User: This minibinder is modelled covering a patch of 6-carboxy-5,6,7,8-tetrahydropterin synthase from Rhodothermales, where a leucine-rich helix lies beside strands and histidine-bearing loops.

The target sequence is: MKVAKRFRFEAAHRLPWHPGACRHLHGHSYRLVVGLEGNPDARGILVDFQDLKRLVQPLIDTWDHATLVASDDTALQDALDALGSRYVVLPFDSTAENLCAYVADYLIREAGDWLRARGVRRLWVRLAETETSFAETERALIRDVRPEPAAHAEAR

The 65-residue starting binder is: GLSLEEELKQFLEKMEKFRKLIGETPETFYSFFKIQMKIFLRKWARENGLNPDDDFDPLFPDFNQ

In silico complex, binder last:
Amino acid sequence: MKVAKRFRFEAAHRLPWHPGACRHLHGHSYRLVVGLEGNPDARGILVDFQDLKRLVQPLIDTWDHATLVASDDTALQDALDALGSRYVVLPFDSTAENLCAYVADYLIREAGDWLRARGVRRLWVRLAETETSFAETERALIRDVRPEPAAHAEAR
Amino acid sequence: GLSLEEELKQFLEKMEKFRKLIGETPETFYSFFKIQMKIFLRKWARENGLNPDDDFDPLFPDFNQ
């Protein structure tokens, strides 16, 4: 059985090393899908969608209406402090691939045991920056996936 | 308190100052500005007892639809 829940958030970012337009500070209406695959219980429930929302929504709320800033982009951090605009410091570049992987690793770290106890075997995360472009990644819950070094997300 | 017109004027002044500080043109800055304007309008609506919709003004649609 596969089940999924969709989330949305709006955030700004830049990739200051990028040779193209992504070097400029710009915004996206991100669309996130969190999908789970596994065997439902005897009553036909794999997970309660409100529980899945409760798990994911705090991360979404952290990024929503914020600027996502790489820790080494100190010039943008200083400028956003002067503006008084909320931002989140990420220990990685805010590519769709990296954000997508971070959400997957967050789910394994924060809820891996909870998901396994419910018969979830696999999860996937899809993050779309636009209607036509997305990143997607998967994690197996039968084998513990070693997380990337923990990302420190600071809202300011 | 300030009126919407006065608060909007202060917001626009801050955005222009910030745009210049980070070295963006009005064209390259517009995408970020639209997000900030939505944040501003939603905050103003909440503070004035109005319903802060996700699409507060049709003049500022989501860029990435």

How do the two meet?

Expert: The binder's first helix lies against target Leu25, Ala79, Leu80 and Leu83, a nonpolar surface. Its second helix crosses more mixed ground, including target Glu10, Ala12, His24, Gly27, His65 and Ser85. All structures and binding effects here are computed predictions, with no laboratory measurement behind them. Each mutant is compared with the reference, the best design up to that point.

User: Assume isoleucine is introduced in place of binder Phe32, a second-helix residue resting on target Ala12 and Leu25. Is binding predicted to drop?

Expert: Yes, it is predicted to drop sharply. The mutant cannot be placed on the target with confidence. Isoleucine is also nonpolar, but probably cannot fill the space that the broad ring occupies.

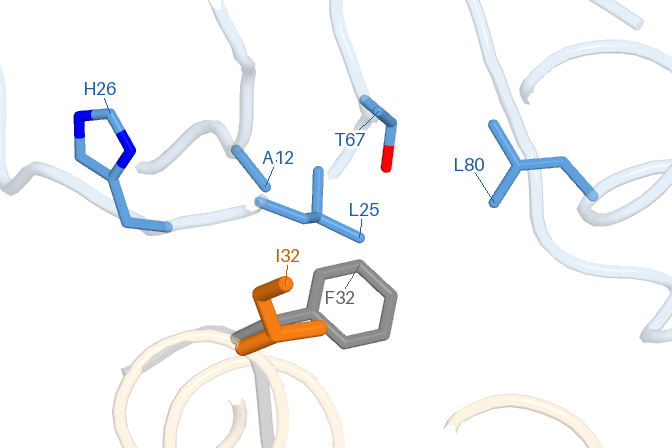
Isoleucine (orange) in place of binder Phe32 (gray), overlaid on the reference pose, with target residues including Ala12, Leu25 and Leu80 in blue. In every panel, a dashed line is a polar contact in that particular model; a bond that most other predictions lack is treated as absent in the text.

User: Binder Thr28, early in the second helix, touches target His24. Is alanine in its place an upgrade or a downgrade?

Expert: A predicted downgrade, with no dependable bound arrangement. Alanine may offer the histidine ring too little surface.

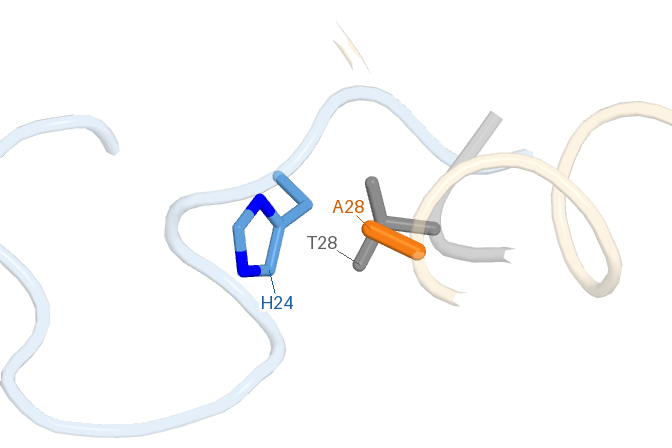
Alanine in place of binder Thr28, beside target His24.

User: Classify asparagine in place of that same Thr28 as affinity-enhancing, affinity-reducing or neutral.

Expert: Neutral in the prediction, so threonine stays. Asparagine still meets target His24, suggesting that another polar side chain of similar size can serve.

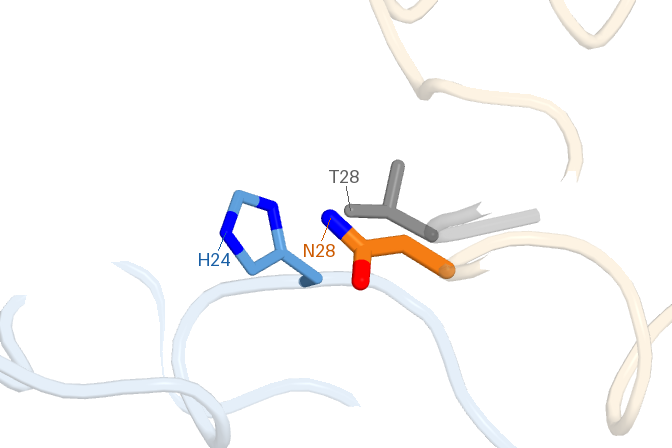
Asparagine in place of binder Thr28, beside target His24.

User: Imagine tyrosine in place of Phe63, which sits in the binder's tail against target Gly27. How does affinity compare?

Expert: Predicted affinity is roughly unchanged, and the reference stands. The tyrosine lies against target Arg8 instead, while binder Phe32 picks up target Leu83. The tail may have several similarly useful resting places.

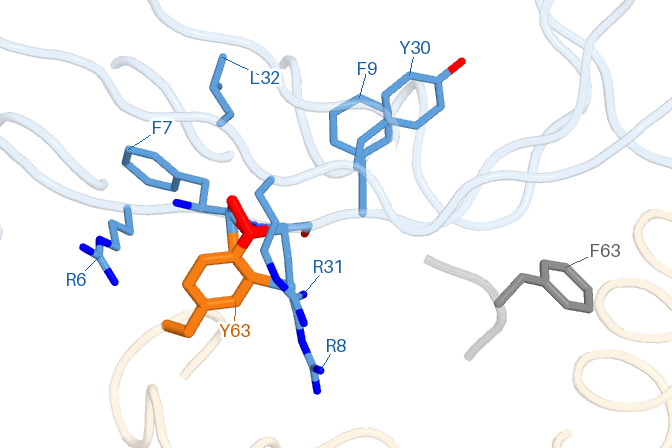
Tyrosine in place of binder Phe63, with the earlier binder overlaid on the new pose near target Arg8, Phe9 and Tyr30.

User: Binder Phe18, in the first helix, nestles among target Leu25, Ala79, Leu80 and Leu83. Could valine in its place boost binding?

Expert: No, it is expected to reduce binding greatly. No convincing complex emerges, and valine is probably too short to span that nonpolar cluster.

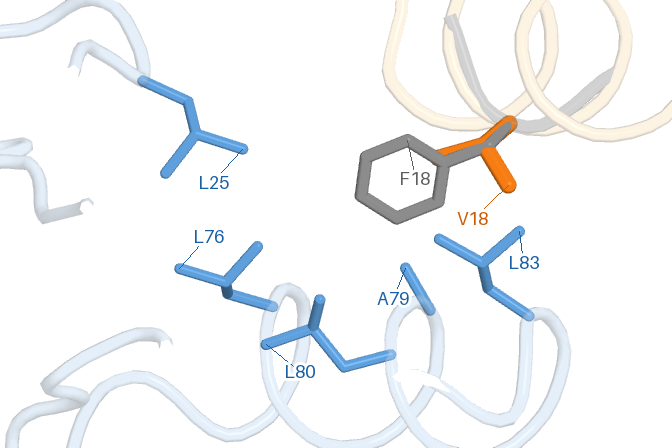
Valine in place of binder Phe18, overlaid on the reference pose among target Leu25, Ala79, Leu80 and Leu83.

User: If the binder carries asparagine in place of Ile22, a first-helix contact with target Leu25, does binding get stronger?

Expert: No, modelled binding becomes much weaker, and the binder's position is uncertain. A polar amide likely gives up favorable contact with water and gets little back from a leucine side chain.

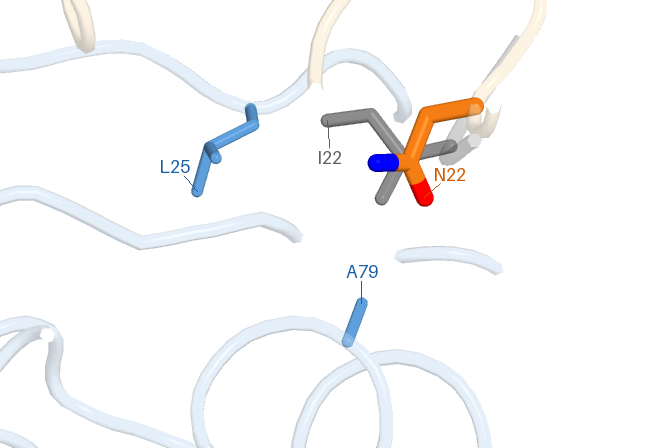
Asparagine in place of binder Ile22, overlaid on the reference pose near target Leu25 and Ala79.

User: Binder Gln36 hydrogen-bonds to target Ser85 from the second helix. Assume leucine takes its place. Is binding predicted to drop?

Expert: Yes, it is predicted to fall steeply, leaving no trustworthy pose. Leucine's side chain cannot hydrogen-bond, so losing the link to the serine is a plausible cause.

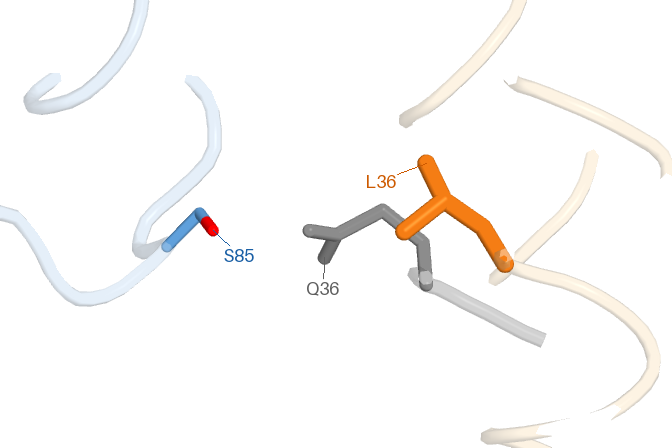
Leucine in place of binder Gln36, overlaid on the reference pose beside target Ser85.

User: Farther along that helix, binder Ile39 leans on target His65. Is threonine in its place an upgrade or a downgrade?

Expert: A large predicted upgrade, and this mutant becomes the reference. Threonine only grazes target His65, but binder Ile35 now reaches that histidine, and binder Phe32 gains target Leu80. The smaller, more polar side chain may let the helix settle better, so that the benefit appears at neighboring positions.

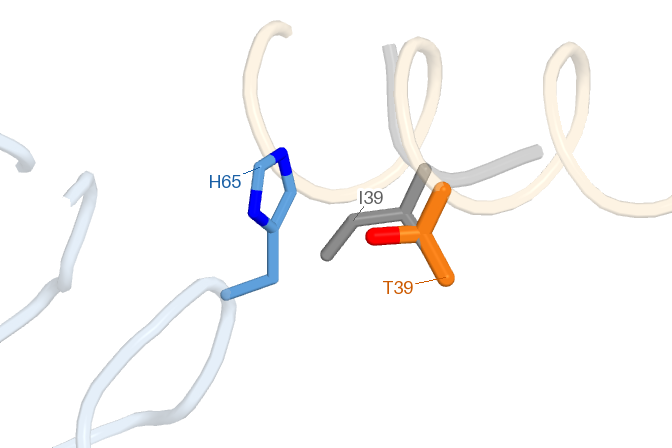
Threonine in place of binder Ile39, beside target His65.

User: With Thr39 carried forward, binder Thr28 still touches target His24. How do you classify alanine in place of Thr28 now?

Expert: Affinity-reducing again, by prediction. Alanine keeps the His24 contact, binder Arg42 gains target His65, and binder Asn64 leaves target Thr130. A skimpier fit against His24 may be responsible, though the contacts alone don't establish it.

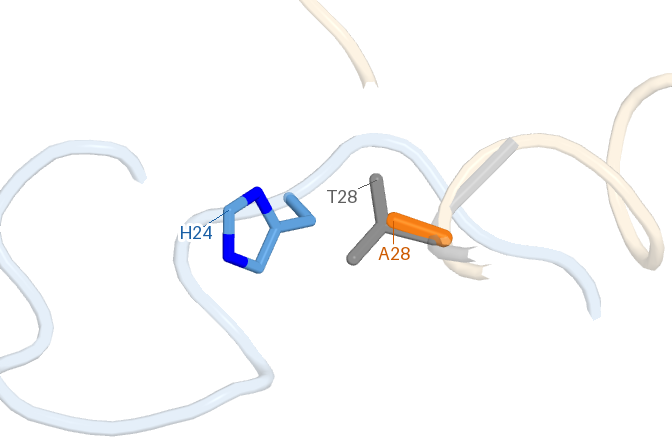
Alanine in place of binder Thr28, with target His24.

User: Binder Ile35, in the second helix, covers target Glu10, Ala11, Ala12, Gly27 and His65. Imagine a mutant differing only by arginine in its place. How does affinity compare?

Expert: Computed affinity is far lower than the reference's, with no reliable placement. Although arginine could in principle pair with the glutamate, its long, charged side chain probably fits poorly against the alanines and glycine.

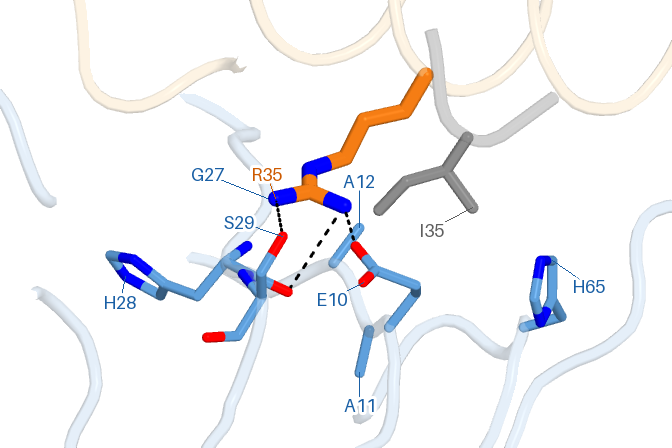
Arginine in place of binder Ile35, near target Glu10, Ala11, Ala12, Gly27 and His65.

User: One turn earlier, binder Ser31 sits against target Gly27 and hydrogen-bonds to its backbone. Could tyrosine in place of Ser31 boost binding?

Expert: No, predicted binding suffers badly, and the complex is left poorly defined. Glycine allows a very close approach, which likely leaves room for serine's hydroxyl but none for a ring.

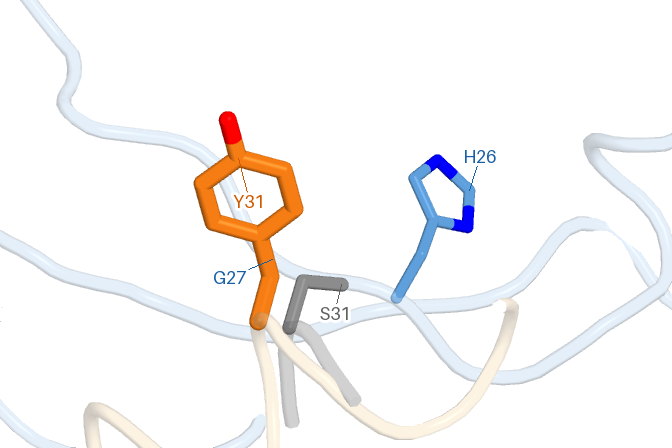
Tyrosine in place of binder Ser31, near target His26 and Gly27.

User: If the binder carries tyrosine in place of Thr28, against target His24, does binding get stronger?

Expert: No, it is predicted to stay about the same, so threonine remains. Tyrosine also rests on His24, and this position seems open enough to take extra bulk.

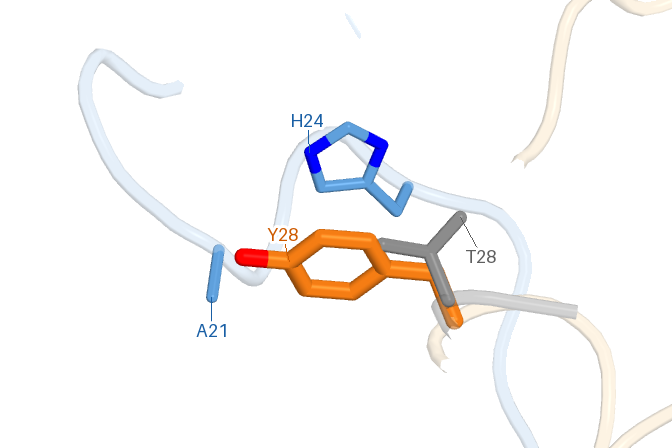
Tyrosine in place of binder Thr28, near target Ala21 and His24.

User: Binder Glu24, in the loop between the helices, touches target His24 and hydrogen-bonds both to it and to the backbone of target Leu25. Assume lysine takes its place. Is binding predicted to drop?

Expert: No, it is predicted to stay level, and the reference is unchanged. Lysine touches His24 without those hydrogen bonds. Binder Pro26 takes over from Thr28 against that histidine, and binder Asn64 loses target Thr130. A negative charge appears unnecessary here.

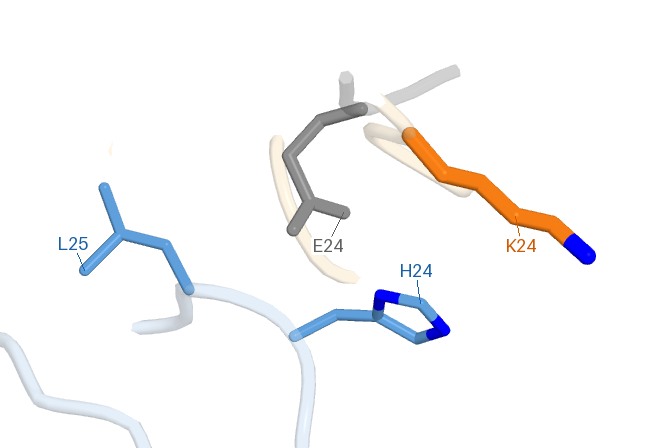
Lysine in place of binder Glu24, near target His24 and Leu25.

User: Is proline in place of binder Phe18, the ring among the target's leucines, an upgrade or a downgrade?

Expert: A severe predicted downgrade, without a credible docked structure. Proline removes the ring and lacks the backbone hydrogen that helices use for bonding, so it may disturb both packing and fold.

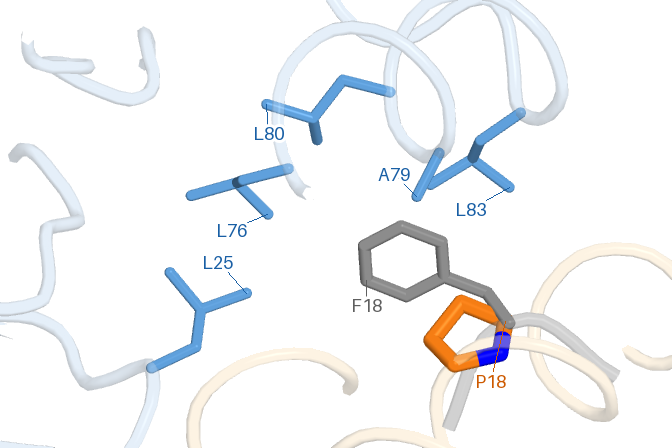
Proline in place of binder Phe18, overlaid on the reference pose among target Leu25, Ala79, Leu80 and Leu83.

User: Classify tyrosine in place of binder Phe18, facing the same cluster.

Expert: Strongly affinity-reducing, as modelled, and again the pose is uncertain. Tyrosine adds only a hydroxyl, which suggests that this nonpolar hollow lacks either room or a bonding partner for it.

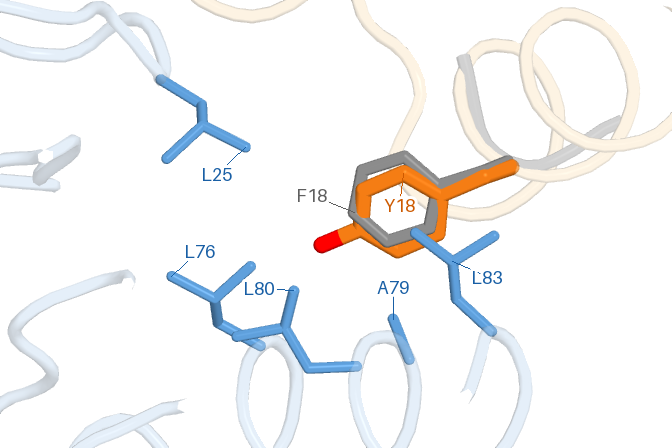
Tyrosine in place of binder Phe18, overlaid on the reference pose among target Leu25, Leu76, Ala79, Leu80 and Leu83.

User: Imagine glutamine in place of binder Glu24, the loop residue bonded to target His24 and Leu25. How does affinity compare?

Expert: Predicted affinity is higher, so Gln24 joins Thr39 in the reference. Glutamine keeps the bond to the Leu25 backbone and lies against both target residues, though the hydrogen bond to His24 goes, as does binder Asn64's contact with target Thr130. A neutral amide may sit more comfortably beside leucine than either charged glutamate or lysine.

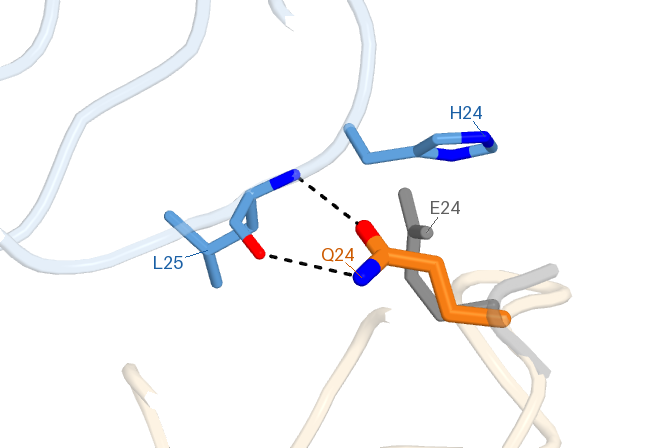
Glutamine in place of binder Glu24, near target His24 and Leu25.

User: Binder Asp54 lies in a loop with no lasting target contact. Could valine in its place boost binding?

Expert: No, binding is expected to stay level, and the replacement is not kept. Valine also makes no stable contact, which probably explains the indifference. Binder Asp57 comes near the like-charged target Glu10 without evident cost.

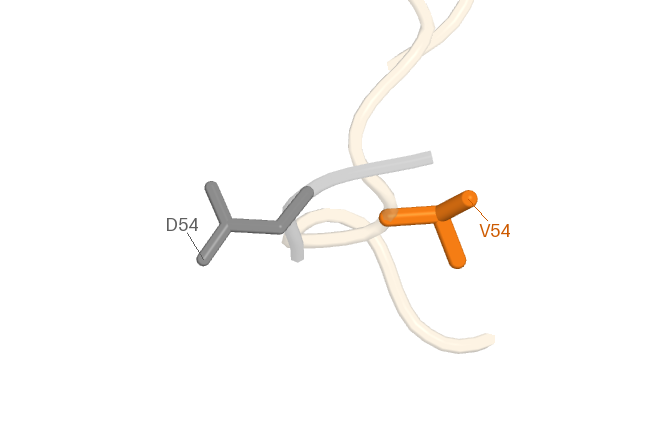
Valine in place of binder Asp54, with no target residue near enough to show.

User: If the binder carries isoleucine in place of Phe18, which spans target Leu25, Ala79, Leu80 and Leu83, does binding get stronger?

Expert: No, it is predicted to weaken greatly. Isoleucine reaches only Leu83, and binder Met15 loses its contact with that residue. Binder Lys14 now touches target Leu83 and hydrogen-bonds to its backbone and that of target Gly84, but this apparently cannot make up for the missing ring.

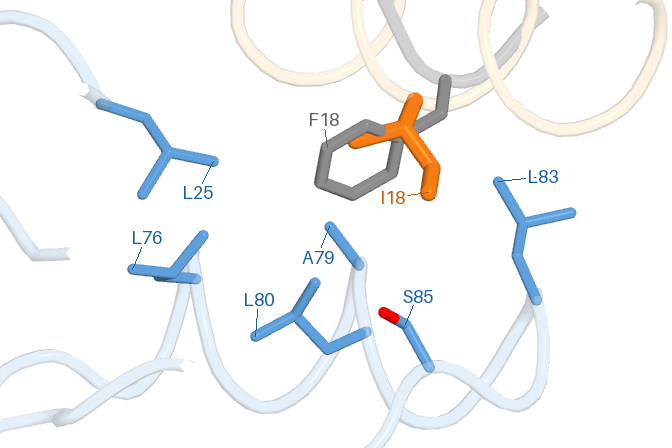
Isoleucine in place of binder Phe18, near target Leu25, Ala79, Leu80 and Leu83.

User: Binder Lys38, in the second helix, forms a salt bridge with target Glu10 and touches target His65. Assume glutamate takes its place. Is binding predicted to drop?

Expert: No, it is predicted to rise, and this mutant becomes the reference. Glutamate hydrogen-bonds to His65, while giving up the salt bridge and putting a negative charge near Glu10. The new bond may outweigh that cost, particularly if water screens the two acids.

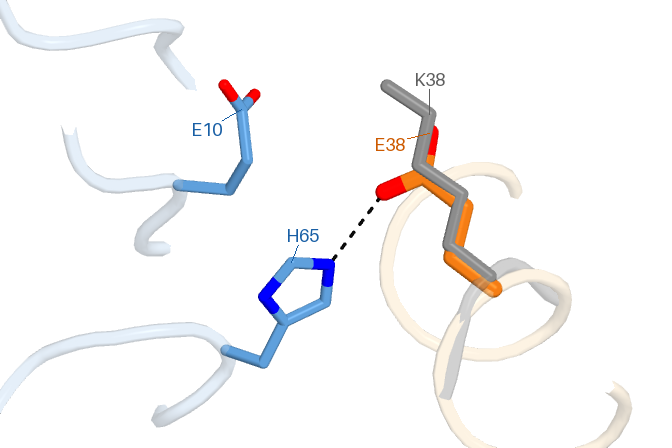
Glutamate in place of binder Lys38, near target Glu10 and His65.

User: Which design comes out best overall?

Expert: The one with threonine in place of Ile39, glutamine in place of Glu24 and glutamate in place of Lys38. It is predicted to bind far better than the start, and its interface is modelled with confidence.

Its sequence is: GLSLEEELKQFLEKMEKFRKLIGQTPETFYSFFKIQMETFLRKWARENGLNPDDDFDPLFPDFNQ

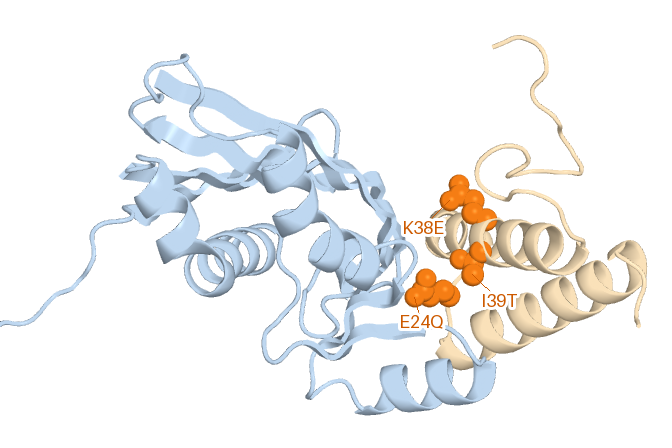
The whole final complex, with the target pale blue, the binder pale orange and the side chains that differ from the start as orange spheres.

User: What does this target want from a binder?

Expert: The predictions favor a closely fitted nonpolar core, with binder Phe18 and Phe32 against target Leu25, Leu80 and Leu83, binder Ile22 on target Leu25, and binder Ile35 over target Ala11 and Ala12. Around it they favor a small Ser31 bonded to the backbone of target Gly27, Gln36 bonded to target Ser85, and a neutral Gln24 bonded to the backbone of target Leu25. Near target His65, they prefer a hydrogen-bonding glutamate at binder position 38 and a compact threonine at 39.

Binder position 28 accepts threonine, asparagine or tyrosine but fares worse with alanine, and the replacements at 54 and 63 make little difference. The predictions argue against trading either core ring for a smaller side chain, adding a hydroxyl to Phe18, putting asparagine at 22 or arginine at 35, crowding position 31, or removing the amide at 36.